# A minibinder against molybdopterin-guanine dinucleotide biosynthesis protein B

The starting design is a 66-residue minibinder that lays a helix, the loop before it and a strand against a loop-rich face of bacterial molybdopterin-guanine dinucleotide biosynthesis protein B.

Target: MKIFGLVGWSGSGRTTLVSKLVPELIGRGYTVSTMKHTHHNFDIDKKGKDSYLHRTAGATEVLITGAKRWAILHENRNAPEASIDDLLARMEDVDLVLIEGFKSHLHQKMEIHRPAVGKPLLSPDDPSIIAVATDADLGDMDVAVLDLENIKAIGDFIVGHLGLEAGEKNGAA

Starting design: MDELVRRIEAAMNEYYRRYPSDLLDYADELLEENGGKILRAKREEDGSWILRYRVGDEIYEVEVRR

On the binder's second helix, Leu24 rests against target Trp9, Lys103 and Leu122. Around it, binder Asp22, Asp25, Asp28 and Glu32 form salt bridges with a basic patch made of target Arg14, Lys103 and Lys119. The binder's first strand runs beside target Asp125 and Asp126.

All structures and outcomes here are computed predictions, not measurements. Each mutant is made from, and compared with, the best design so far, called the template.

## Trp49Met

Following Trp49Met, predicted binding is reduced. On the binder's second strand, Trp49 hydrogen-bonds to target Ser104. Methionine lacks the ring NH and finds no lasting contact, which may explain the decline. Binder Ser21 also loses its hydrogen bond to target His105.

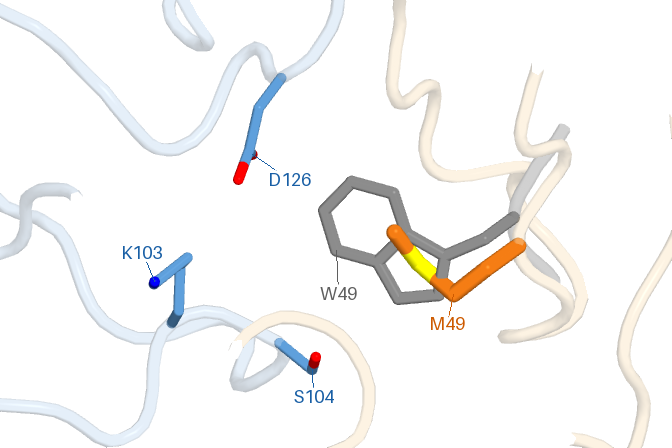
Trp49Met near target Lys103, Ser104 and Asp126, with the old side chain gray, the new one orange and target residues blue. Here and below, any dashes link polar atoms that lie close in one sampled model; the discussion ignores those that don't recur across predictions.

## Leu24Tyr

With Leu24Tyr, modelled affinity falls far below the template's. Leucine fits among target Trp9, Leu122 and the long side chain of Lys103, whereas the mutant cannot be placed reliably. A larger ring with a polar tip may be too much for this space.

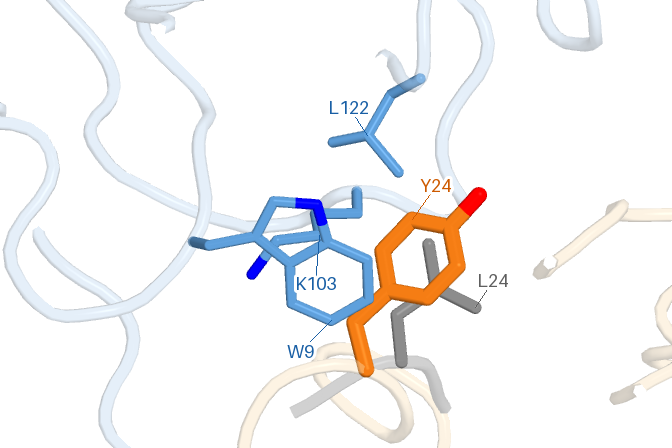
Leu24Tyr beside target Trp9, Lys103 and Leu122.

## Arg43His

The computed effect of Arg43His is unfavorable for binding. From the binder's first strand, Arg43 hydrogen-bonds to the backbone of target Ser104 and His105, pairs its own backbone with Asp125 and forms a salt bridge with Asp126. The mutant's position on the target is uncertain, so no particular lost contact can be blamed.

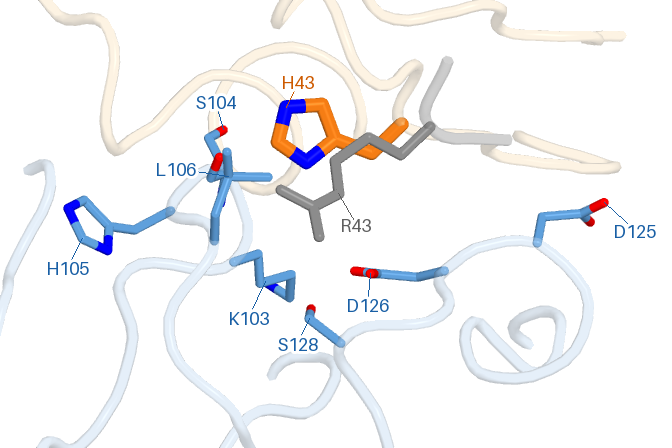
Arg43His among target Ser104, His105, Asp125 and Asp126.

## Lys42Leu

There is reason to expect that Lys42Leu makes binding weaker. Both side chains lie against target Asp125 from the binder's first strand, so the contacts do not explain the result. Lysine's positive charge may simply suit an acidic neighbor better.

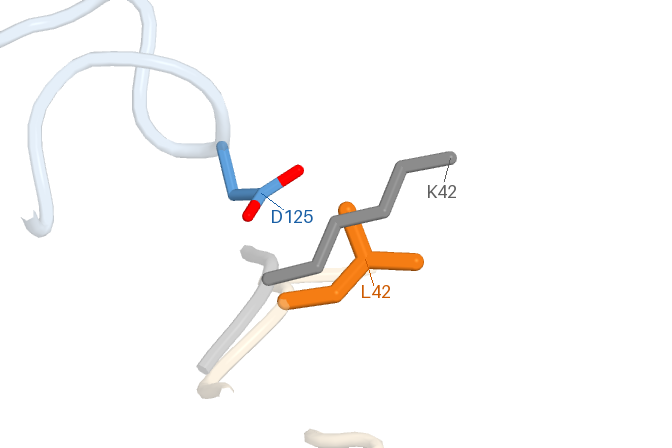
Lys42Leu next to target Asp125.

## Leu24Gln/Lys37Pro

After Leu24Gln/Lys37Pro, predicted binding is greatly reduced. In the template, Leu24 covers target Trp9 and Leu122, and Lys37 hydrogen-bonds to the backbone of target Gly118. The mutant yields no trustworthy arrangement. Glutamine brings polarity to a greasy patch and proline tends to disrupt strands, so either could be responsible.

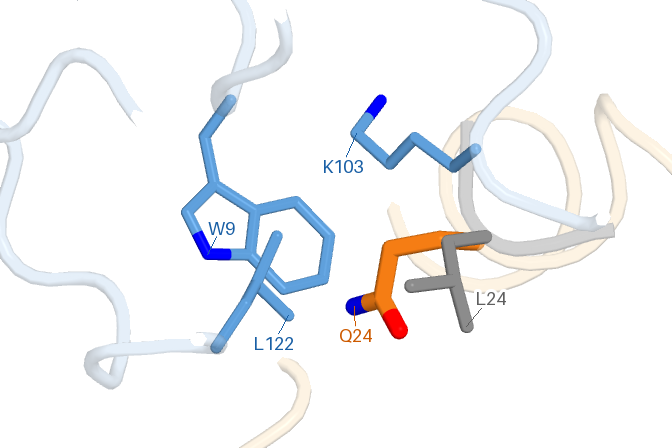
Leu24Gln, with the mutant laid onto the template's pose, beside target Trp9, Lys103 and Leu122.

## Arg18Lys

With Arg18Lys, modelled affinity stays about level with the template's. Neither residue holds a lasting target contact from this spot on the binder's first helix, and the charge is conserved. The change is not carried forward.

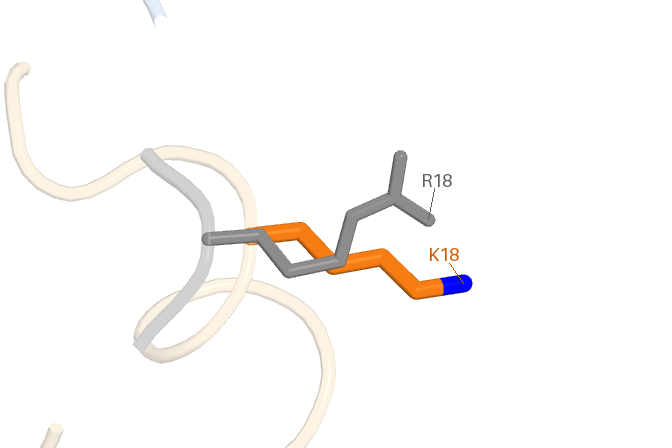
Arg18Lys, with no target residue near enough to draw.

## Leu23His/Arg43Ser

The effect of Leu23His/Arg43Ser is computed to be unfavorable. Leu23, on the binder's second helix, only grazes target Ser104, while Arg43 engages the target loops carrying Ser104 and Asp126. How the mutant sits is unclear, and the two changes cannot be separated here.

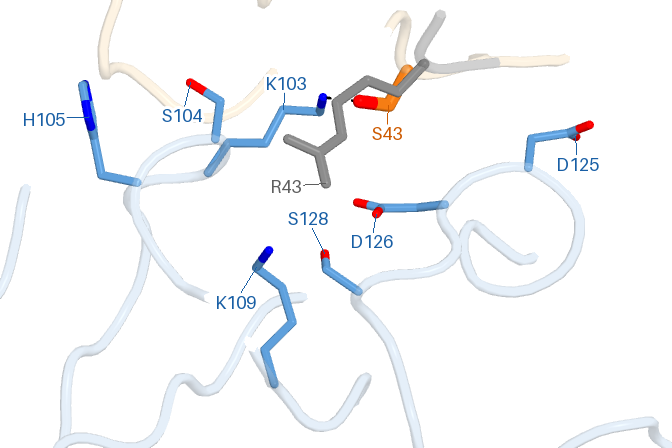
Arg43Ser near target Ser104, His105, Asp125 and Asp126.

## Tyr16His

Tyr16His is expected to weaken binding. Tyrosine reaches from the binder's first helix to lean on target Ser104, and the smaller histidine appears to fall short. Binder Arg43 also loses its backbone bond with target Asp125 and its packing against Asp126, suggesting an effect beyond the changed site.

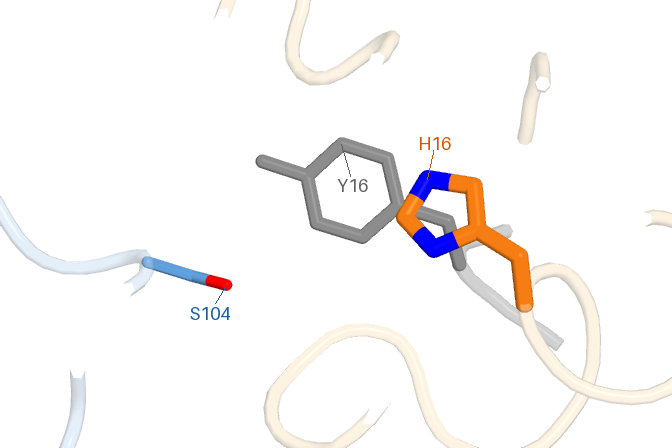
Tyr16His beside target Ser104.

## Asn13Gln

Following Asn13Gln, predicted binding is enhanced, and this mutant becomes the template. Neither residue, on the binder's first helix, steadily touches the target. Elsewhere, binder Ser21 loses its hydrogen bond to target His105, and binder Glu29 its packing against target His39, so contacts do not explain the gain. Glutamine's greater preference for helices may contribute.

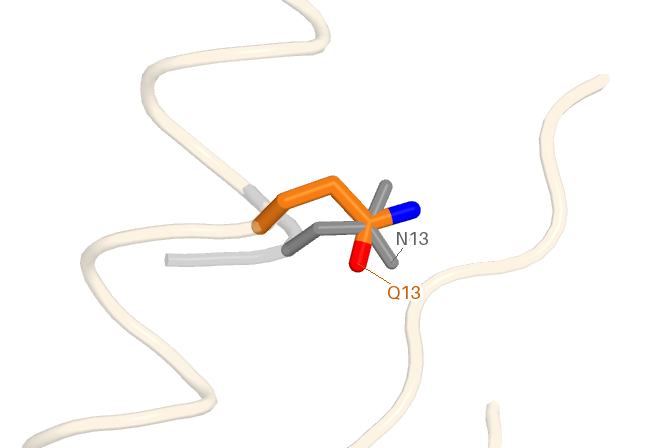
Asn13Gln, with no target residue close enough to show.

## Tyr26Thr/Ala41Met

Tyr26Thr/Ala41Met leaves modelled affinity sharply diminished. On the binder's second helix, Tyr26 lies against target His39, which threonine scarcely reaches. On the first strand, Ala41 only skims target Leu122 and Asp125, while methionine presses against Trp9, Pro120 and Leu122.

The binder's loop gains hydrogen bonds, but Tyr16 lets go of target Ser104, and binder Ser21 loses its backbone pairing there. The interface seems to shift, through either change or both.

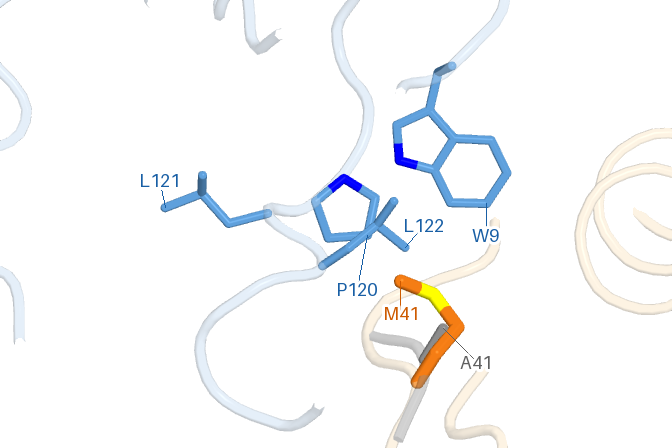
Ala41Met against target Trp9, Pro120, Leu121 and Leu122.

## Tyr19Ala/Glu33Ala

The computed effect of Tyr19Ala/Glu33Ala is favorable, and both changes enter the template. In the binder's loop, Tyr19 only brushes target Glu81, whereas alanine settles against it. Position 33, on the second helix, has no lasting contact before or after.

Binder Arg18 gains a backbone pairing with target Glu81, and binder Ser21 and Asp22 gain hydrogen bonds to target Ser104 and Phe102, respectively. A smaller residue at 19 may let the loop draw closer, though neither change is tested alone.

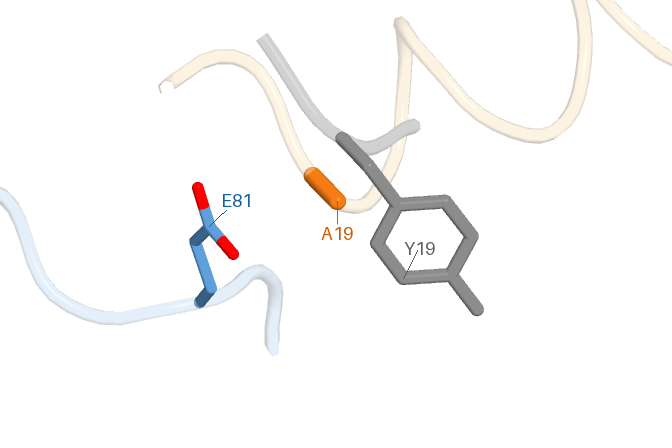
Tyr19Ala next to target Glu81.

## Ser21Ala/Lys42Gln

There is reason to expect weaker binding from Ser21Ala/Lys42Gln. In the binder's loop, Ser21 hydrogen-bonds to target Glu81, Lys103 and Ser104. Alanine keeps the backbone pairing with Ser104 and touches target His37 and Phe102, but loses the bonds to Glu81 and Lys103. Binder Gln42 rests on target Asp125 as lysine does. The missing hydroxyl, the missing charge or both could matter.

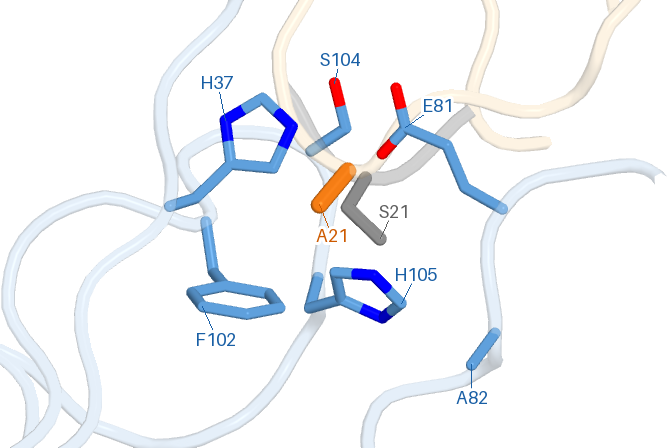
Ser21Ala among target His37, Glu81, Phe102 and Ser104.

## Glu29Gln

After Glu29Gln, predicted binding is greatly reduced. Glutamate, on the binder's second helix, hydrogen-bonds to and lies against target His39 and His40, while glutamine hardly meets them. Since the two are similar in size, the histidines probably favor the charged carboxylate. Binder Tyr16 also parts from target Ser104, and binder Arg18 loses its bond to target Glu81.

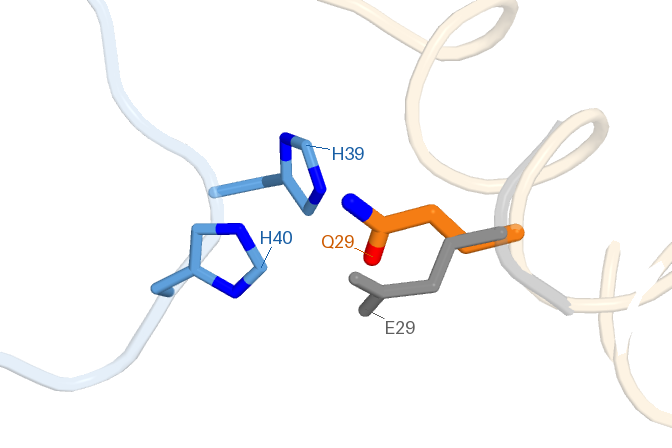
Glu29Gln facing target His39 and His40.

## Arg43Ile

With Arg43Ile, modelled affinity improves over the template, and the change is kept. Isoleucine gives up the salt bridge with target Asp126 but preserves the packing against Ser104 and Asp126 and the backbone bond with Asp125. Binder Arg40 gains packing against target Asp125.

That salt bridge thus appears dispensable. Isoleucine favors strands and may hold this backbone in place better than the histidine or serine tried earlier.

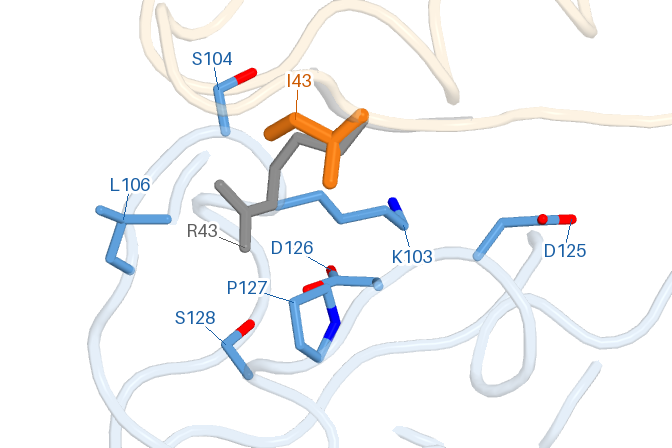
Arg43Ile near target Ser104, Asp125 and Asp126.

## Leu23His

On its own, Leu23His has an unfavorable computed effect. Both residues make only glancing contact with target Ser104, so the interface offers no explanation. Leucine may better support the binder's second helix.

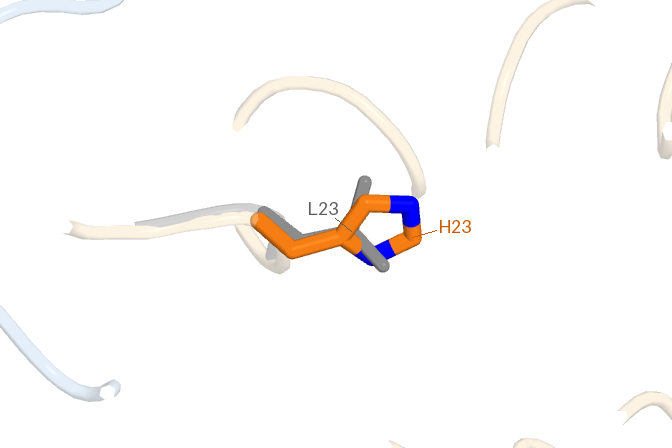
Leu23His, with no target residue within drawing range.

## Pro20Arg

Pro20Arg is expected to make binding much weaker. Proline, in the binder's loop, rests on target Glu81. Arginine keeps that contact, hydrogen-bonds to the Glu81 backbone and reaches target Ser83. However, binder Tyr15 leaves target His39, and binder Tyr16 and Arg18 lose their hydrogen bonds to target Ser104 and Glu81, respectively. Proline's rigidity may be worth more than the added contacts.

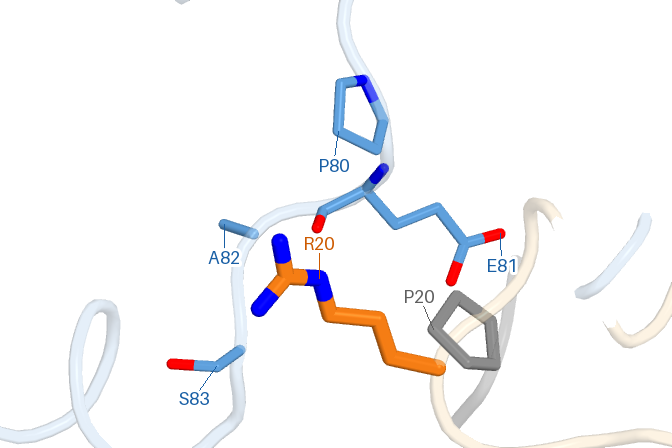
Pro20Arg beside target Pro80, Glu81, Ala82 and Ser83.

## Asn13Gln/Tyr19Ala/Glu33Ala/Arg43Ile

The best design overall carries Asn13Gln/Tyr19Ala/Glu33Ala/Arg43Ile. It is predicted to bind far better than the starting design, and its interface is modelled with confidence.

Final design: MDELVRRIEAAMQEYYRRAPSDLLDYADELLEANGGKILRAKIEEDGSWILRYRVGDEIYEVEVRR

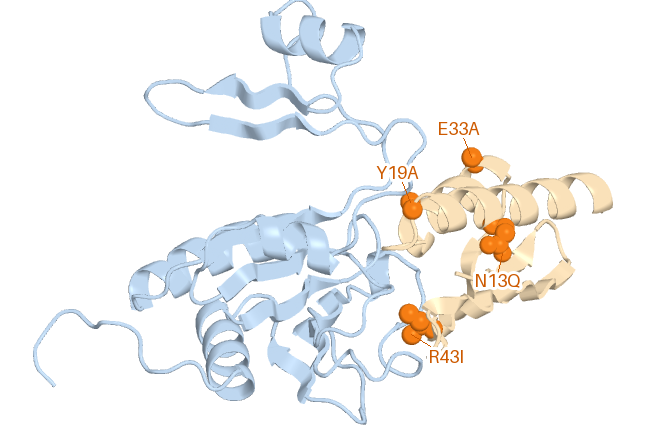
The final complex, with the target pale blue, the binder pale orange and side chains that differ from the start as orange spheres.

## What the target wants from a binder

The predictions favor a medium-sized aliphatic side chain, leucine, at binder position 24 against target Trp9 and Leu122, and a carboxylate at 29 for target His39 and His40. Acids at binder positions 22, 25, 28 and 32 meet the target's basic patch, though none is varied here.

Near target Ser104, the models prefer large aromatics that can hydrogen-bond, as binder Tyr16 and Trp49 do. Along target Glu81 they favor a compact, stiff loop of binder Ala19, Pro20 and Ser21, although only the proline is tested alone. On the binder's first strand, they favor lysine at 42 and isoleucine at 43, whose backbone pairs with target Asp125. Binder Gln13 and Leu23 are preferred despite little or no contact.

The predictions argue against a bulky polar ring at binder position 24, a neutral amide at 29, arginine at 20, leucine at 42, methionine at 49, and histidine at 16, 23 or 43. They also disfavor gaining new contacts at the cost of the binder's hold on target His39 and Ser104.